Target, a thioesterase domain-containing protein from Chloroflexota (possibly a single domain of it): MPAAGKGVPDNVAELKQKEVGEPIAGFLRMELAELSPGYARVTMKVSAEHLNFNGMVFGGIIMCLADQAFAYGINSLVTPSIATQFNIHLIAGAAVGDLLTAECRVVRSGRRIGVSEMTVTDQDGKLIAKATGTTITTA

Starting design, a 76-residue minibinder: SDEEARFLLKLLQELFNSPKAEEWAREQGGVSIDEARGVVEAFIADPEEFTAEDLEELLDFLGFDDEEDFLDFLRQ

Predicted structure:
């Protein structure tokens, strides 16, 4: 009999497989840079398609990036997880050529209820946004 | 029992849609009223799947030790 591995009881391998060719990631050009149990890091290089008419990154795009890290982070521990609350503080803007990094750290993962924290920073470590999210795991 | 848990879930819904939620927020801390209401409403949306085990987790999330602690809070 194969011994149960020392693997983390998590969904990381499954999520990495689902990440391949994920439509929204391709559309927004988001890349999953790191995924481990309860942690995700997603990057996005700002391009002209991300900008509003004032030449600043559209705030909703920053929210999408934070949400992507959130989804991978919590679903790596418990799936399927559905967001019930997402709060974001948009602190600073970003320009074309900036590399934005969203990180998610799960702070609570119960059987049904999850709570996560996210940050978005630029290539210099400047804080672009902070967010929190709450999830329910569906049966 | 799961039926008792669903009844208490409705009491939680009433709590977080009433002025008493502000009293809860002052006493419990850590979880905002918006977060608490969001989770409660998500469970209310599918009440037939809500179990006694779910109630235990929900009460812990909301800062109550158990059902008795929650009921004592409501009696204040």
């Amino acid at each position: 009999m194969p011994a149960a591995g020392k693997g983390v009881p998590d969904n990381v391998a499954e999520l990495k497989q689902k990440e391949v060719g994920e439509p929204i990631a391709g559309f927004l050009r988001m890349e999953l840079a790191e995924l481990s149990p309860g942690y995700a890091r997603v990057t996005m290089k700002v391009s002209a398609e991300h900008l509003n008419f004032n030449g600043m990154v559209f705030g909703g795009i920053i929210m999408c990036l934070a949400d992507q890290a959130f989804a991978y982070g919590i679903n790596s521990l418990v799936t399927p997880s559905i967001a019930t609350q997402f709060n974001i503080h948009l602190i600073a803007g970003a320009a074309v050529g900036d590399l934005l990094t969203a990180e998610c750290r799960v702070v609570r993962s119960g059987r049904r209820i999850g709570v996560s924290e996210m940050t978005v920073t630029d290539q210099d470590g400047k804080l672009i946004a902070k967010a929190t999210g709450t999830t329910i795991t569906t049966a | 029992s799961d039926e008792e848990a669903r009844f208490l879930l409705k009491l939680l819904q009433e709590l977080f849609n009433s002025p008493k939620a502000e009293e809860w927020a002052r006493e419990q801390g850590g979880v905002s009223i918006d977060e608490a209401r969001g989770v409660v409403e998500a469970f209310i949306a599918d009440p037939e799947e809500f179990t006694a085990e779910d109630l235990e987790e929900l009460l812990d999330f909301l800062g109550f030790d158990d059902e008795e602690d929650f009921l004592d809070f409501l009696r204040q």

The target's site combined strand residues (Thr84, Gln85, Asn87, Arg108, Ile113, Val115, Thr132, Thr134 and Ile136) with a loop made of Gly110, Arg111 and Arg112. That put exposed hydrophobic side chains beside a positively charged edge, and the binder met them with helices 3 and 4. All structures here were computed, and every binding outcome is a prediction drawn from those models, with nothing measured.

The first candidate was p.Glu68Gln. In simulations of the complex, it was predicted to bind about as favorably as the starting design, which remained the baseline. Position 68, in binder helix 5, had no steady target contact as either residue, which probably made its charge unimportant.

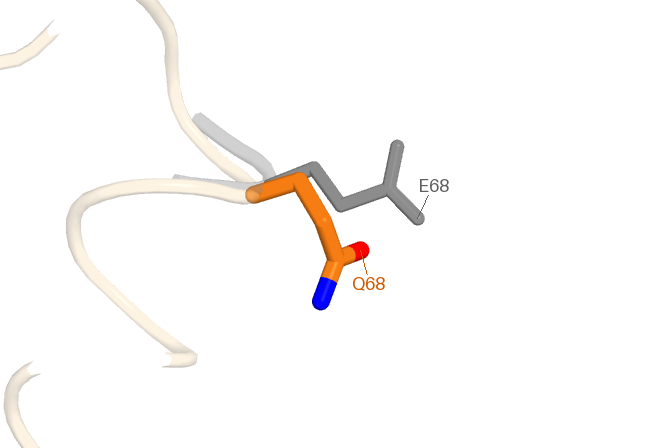
The p.Glu68Gln swap, with no target residue near enough to draw; close-ups show the old side chain in gray, the new in orange and target residues in blue. The close-ups each come from a single predicted structure, whose polar contacts are dashed; the text goes by what most predictions agree on, which may be fewer bonds.

Once p.Glu57Gln and p.Asp60Gly were in helix 4, predicted affinity was far lower. Glu57 had lain against target residues Gly110 through Ile113, hydrogen bonding to the backbone of Arg111, Arg112 and Ile113, while Asp60 formed a salt bridge with target Arg108. A carboxylate suits a loop offering several backbone NH groups. With both acids gone, the model could not place the binder reliably.

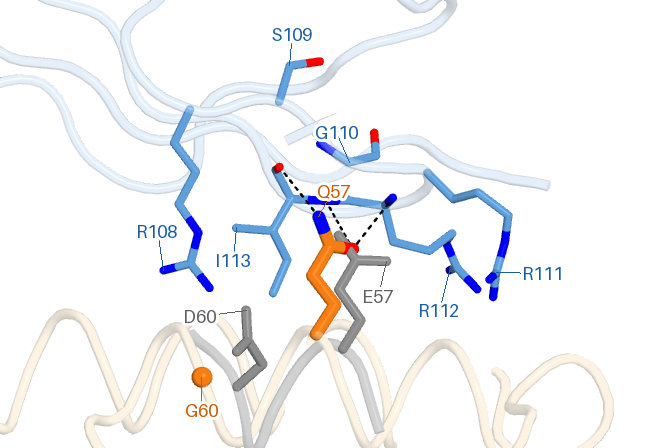
The p.Glu57Gln and p.Asp60Gly swaps beside target Arg108 through Ile113.

The variant with p.Glu35Met and p.Asp54Ala probably bound worse, going by the model. Met35, in helix 3, kept the contact with target Gln85 and added Val115. In helix 4, however, Ala54 gave up salt bridges to target Arg111 and Arg112. That loss may have outweighed both the extra packing and a new backbone hydrogen bond between binder Glu49 and Arg112.

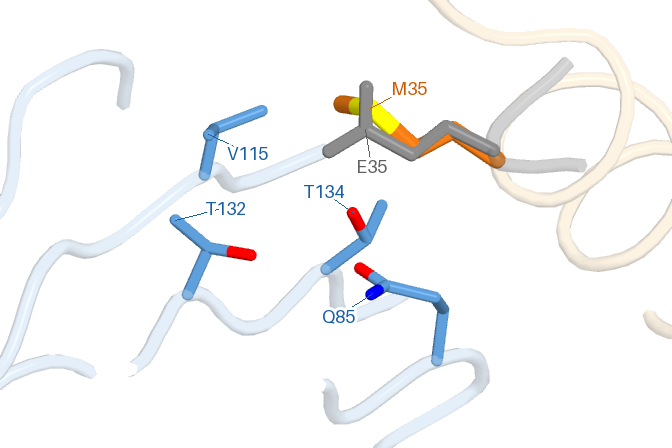
The p.Glu35Met swap near target Gln85, Val115, Thr132 and Thr134.

The candidate carrying p.Leu12Ala and p.Glu35Gln was expected to bind more tightly, and it became the baseline. Position 12, in helix 1, made no steady target contact before or after. Gln35 still rested on target Gln85 and gained a hydrogen bond to Thr134. An amide, which can both donate and accept, plausibly suited this uncharged polar patch, though neither swap was tested alone.

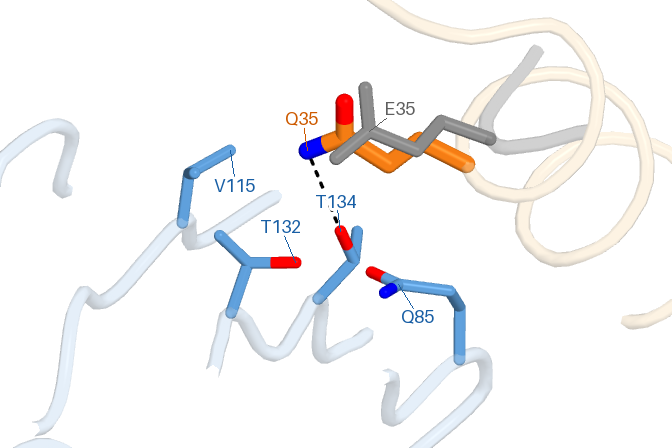
The p.Glu35Gln swap with target Gln85, Val115, Thr132 and Thr134.

As for p.Glu53Gln, the modelled binder ended up binding about as well as before, so the baseline stayed. Both side chains lay along target Arg111, suggesting that this helix 4 position did not need a negative charge.

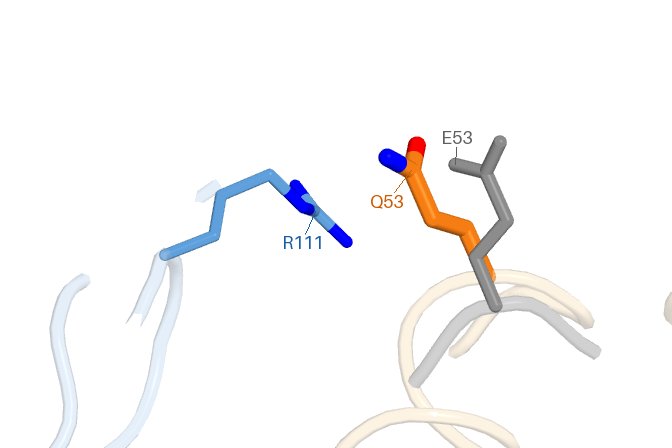
The p.Glu53Gln swap next to target Arg111.

In simulations, the combination of p.Glu57Arg and p.Asp60Glu was predicted to bind far less favorably. No dependable pose emerged. Position 60 stayed acidic, but Arg57 brought a positive hydrogen bond donor to where glutamate had accepted bonds from the target's arginine loop, making it the likelier culprit.

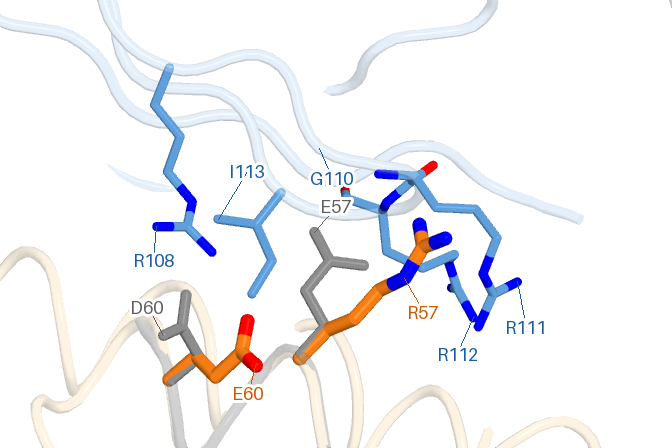
The p.Glu57Arg and p.Asp60Glu variant laid onto the earlier pose, by target Arg108 and Gly110 through Ile113.

With p.Phe43Ile in helix 3, computed affinity was lower. Phe43 had covered target Arg112, Ile113 and Ile136, whereas Ile43 only grazed Arg112 and Ile136. New salt bridges, from binder Asp46 to Arg112 and binder Glu48 to Arg111, did not compensate. The shorter, branched side chain apparently could not span the patch as the ring had.

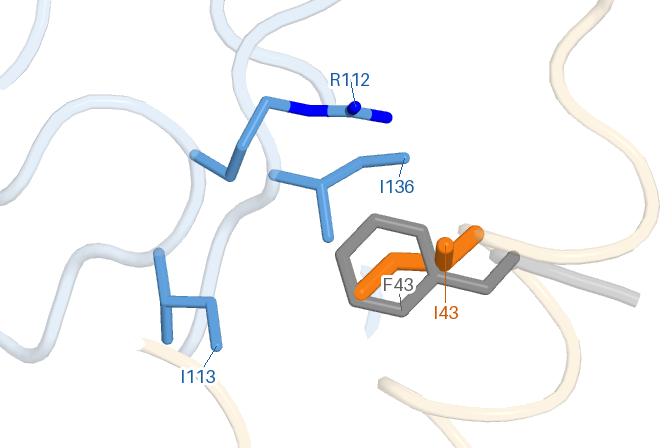
The p.Phe43Ile swap facing target Arg112, Ile113 and Ile136.

The variant pairing p.Glu49Gln with p.Asp54Gln was predicted to bind much worse. Its placement on the target was uncertain. Glu49, in a binder loop, had only brushed target Arg112 and Ala139, so losing Asp54's salt bridges to Arg111 and Arg112 seemed the more probable cause.

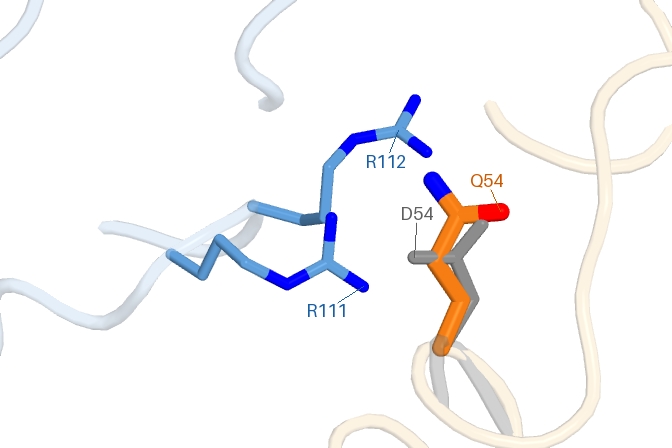
The p.Asp54Gln swap laid onto the earlier pose, beside target Arg111 and Arg112.

The candidate with p.Phe43Trp and p.Glu57Ile was expected to bind far less tightly. The model found no convincing arrangement. Isoleucine's side chain could not replace Glu57's hydrogen bonds to the target loop, and tryptophan may have crowded the space Phe43 filled, but the two effects could not be separated.

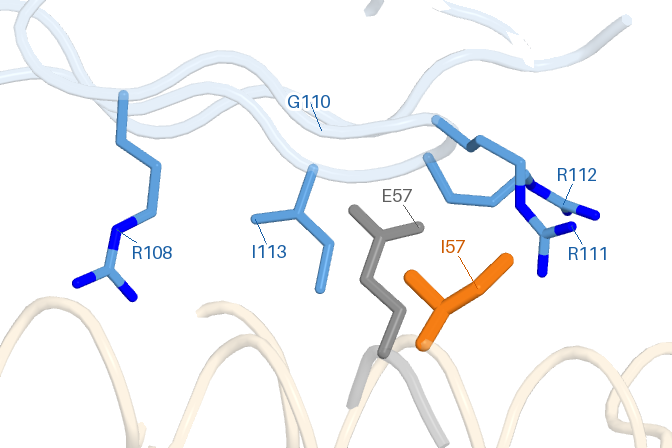
The p.Glu57Ile swap by target Arg108 and Gly110 through Ile113.

As for p.Asp34Leu with p.Glu57Trp, predicted binding ended up far worse. Again there was no trustworthy pose. Asp34, in helix 3, had made only a glancing contact with target Gln85, which pointed suspicion at the bulky indole replacing the loop-binding carboxylate.

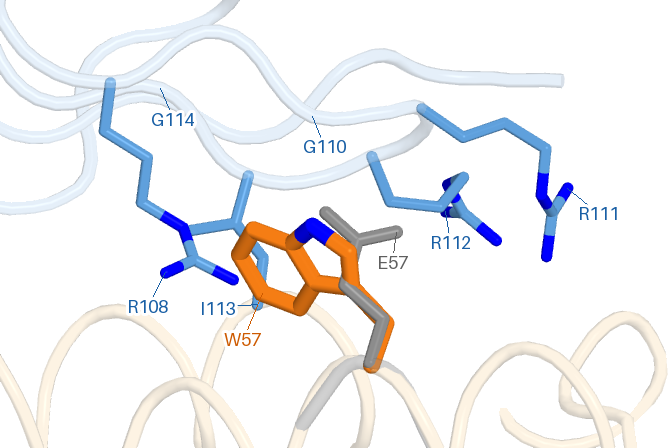
The p.Glu57Trp swap laid onto the earlier pose, near target Arg108 and Gly110 through Gly114.

In simulations, p.Asp54Glu together with p.Asp60Ser gave far less favorable computed binding. Glu54 kept both salt bridges to the target loop, and binder Val39 gained contact with target Ile136, but Ser60 hardly reached target Arg108. The missing Arg108 salt bridge was the visible loss, although the longer acid at 54 may have carried its own cost.

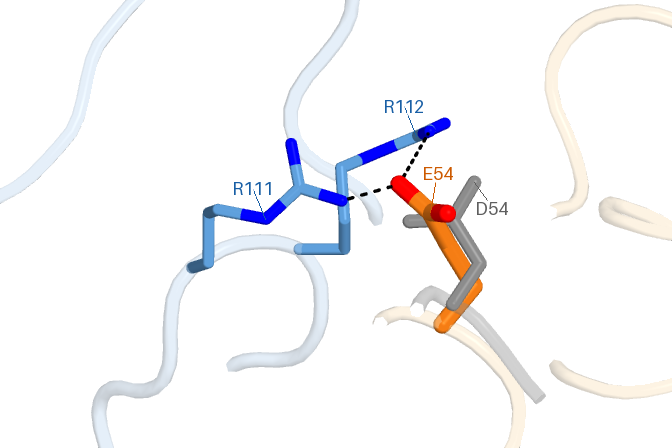
The p.Asp54Glu swap with target Arg111 and Arg112.

Once p.Phe43Leu and p.Phe61His were in the sequence, predicted affinity fell sharply. The binder no longer settled into a clear pose. Both phenylalanines had pressed on target Ile113, with Phe61 also meeting Arg108 from helix 4. A smaller residue on one side and a more polar one on the other probably weakened that hydrophobic cover.

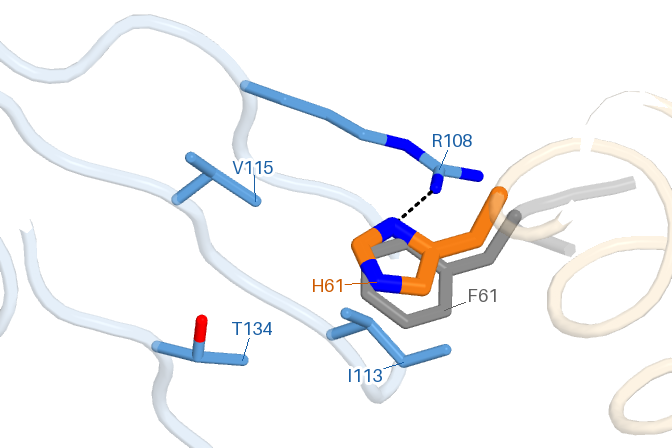
The p.Phe61His swap near target Arg108, Ile113, Val115 and Thr134.

The variant with p.Asp34Thr and p.Glu53Lys probably bound worse, according to the model. Position 34 remained in marginal contact with target Gln85, while Lys53 lost most of the packing on target Arg111. Since neutral glutamine had been tolerated at 53, repulsion between positive charges was a reasonable explanation.

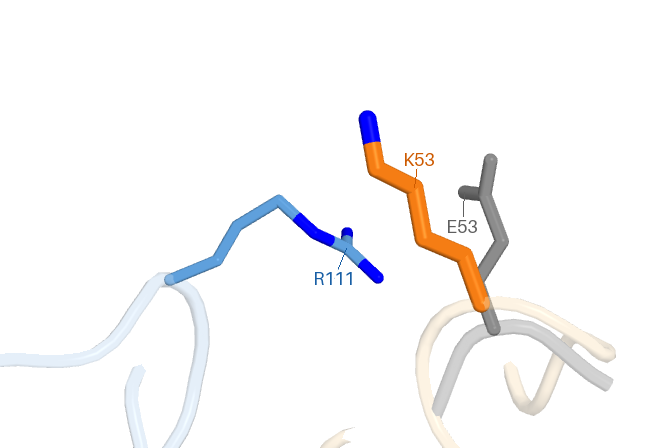
The p.Glu53Lys swap beside target Arg111.

The p.Glu49Ser candidate was expected to bind more tightly, and it took over as the baseline. Glu49 had skimmed target Arg112 and Ala139, and Ser49 skimmed only Arg112. These contacts did not explain the gain.

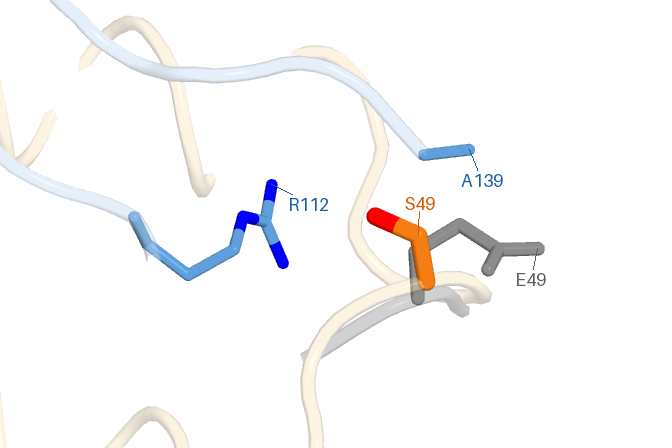
The p.Glu49Ser swap near target Arg112 and Ala139.

As for p.Asp54Gln with p.Glu57Gln, the binder ended up far worse in predicted binding. It had no reliable pose. Amides could still form hydrogen bonds, but both negative charges at these positions facing the target's arginine loop were gone, suggesting that polarity alone was insufficient.

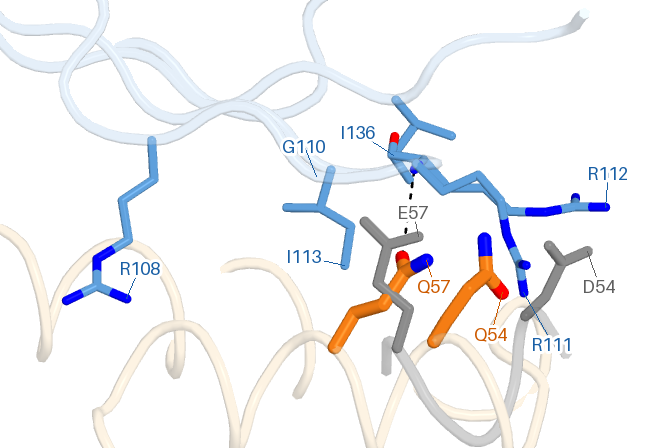
The p.Glu57Gln and p.Asp54Gln swaps by target Arg108, Gly110 through Ile113, and Ile136.

In simulations, the candidate combining p.Ala42Gly and p.Phe61Val was predicted to bind more favorably, making it the new baseline. Ala42, in helix 3, had rested on target Ile136, whereas Gly42 only grazed it and Thr84. Val61 preserved the contacts with target Arg108 and Ile113. Elsewhere, binder Val31 reached target Val115, binder Asp34 hydrogen bonded to target Asn87, and binder Gln35 traded its hydrogen bond with Thr134 for packing. The smaller side chains may have let the binder settle differently against the strands, though neither could be credited alone.

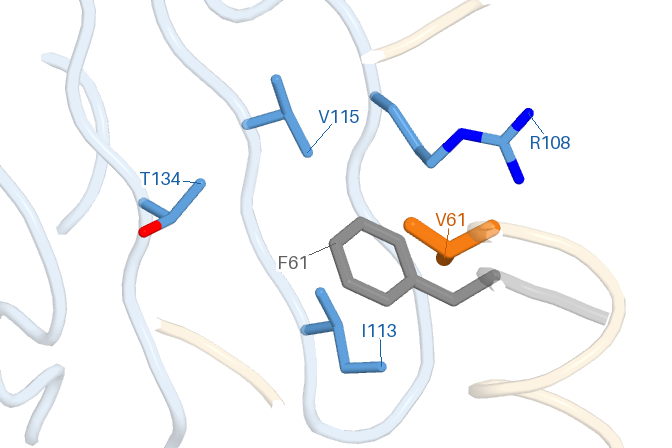
The p.Phe61Val swap with target Arg108, Ile113, Val115 and Thr134.

With p.Phe43Ala and p.Glu57Tyr in place, computed affinity was far lower. The model could not position this variant with confidence. It lacked both the ring over target Ile113 and Ile136 and the carboxylate at the loop backbone, and either loss could have been responsible.

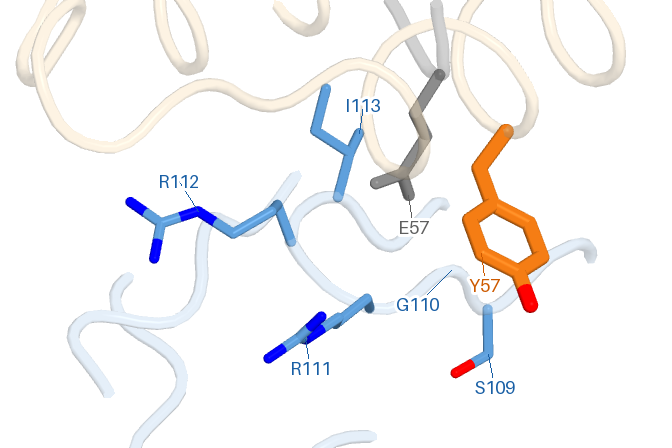
The p.Glu57Tyr swap beside target Ser109 through Ile113.

The p.Asp54Trp variant was predicted to bind much worse. Trp54 lay on target Arg112, Ile113 and Ile136, but the aspartate's salt bridges vanished and the pose shifted. Binder Gln35 moved from target Thr134 to Val115 and Glu117, and binder Glu57 gained a salt bridge with Arg111. Meanwhile, binder Asp34 lost target Asn87 and binder Val39 lost Ile113. The added hydrophobic contact apparently could not pay for the lost charge pairing and the displacement.

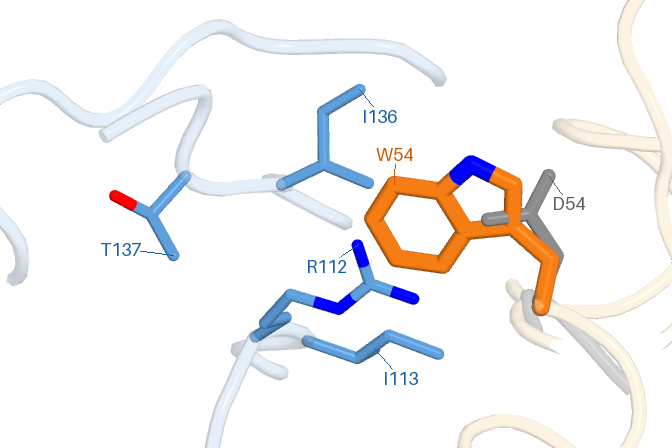
The p.Asp54Trp swap, with the old binder laid onto the new pose, near target Arg112, Ile113, Ile136 and Thr137.

The best design overall carried p.Leu12Ala, p.Glu35Gln, p.Ala42Gly, p.Glu49Ser and p.Phe61Val. It was predicted to bind far better than the starting design, with a confidently modelled interface.

Final sequence: SDEEARFLLKLAQELFNSPKAEEWAREQGGVSIDQARGVVEGFIADPESFTAEDLEELLDVLGFDDEEDFLDFLRQ

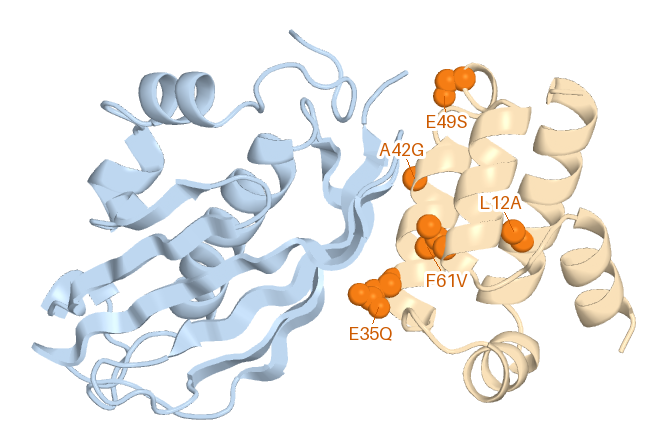
The whole final complex, with the target in pale blue, the binder in pale orange and side chains that differ from the start as orange spheres.

For this target, the predictions favored acids along the arginine edge: binder Glu57 against the loop backbone, Asp54 between target Arg111 and Arg112, and Asp60 at target Arg108. Every candidate that changed one of them fared worse, although only position 54 was changed alone. Binder position 53 accepted glutamate or glutamine.

Over target Ile113 and Ile136, the models favored hydrophobic cover from binder Val39, Phe43, Leu58 and Val61, with the ring kept at 43 and valine sufficient at 61 when paired with Gly42. Further along the strands, the best model had binder Val31 on target Val115, Asp34 hydrogen bonded to Asn87, and neutral Gln35 on Thr134. Serine was preferred at binder position 49, where its backbone ultimately hydrogen bonded to target Arg112. The predictions argued against neutralizing the three acids, replacing them with bulky hydrophobic residues, shrinking Phe43, or aiming positive charges at the arginine loop.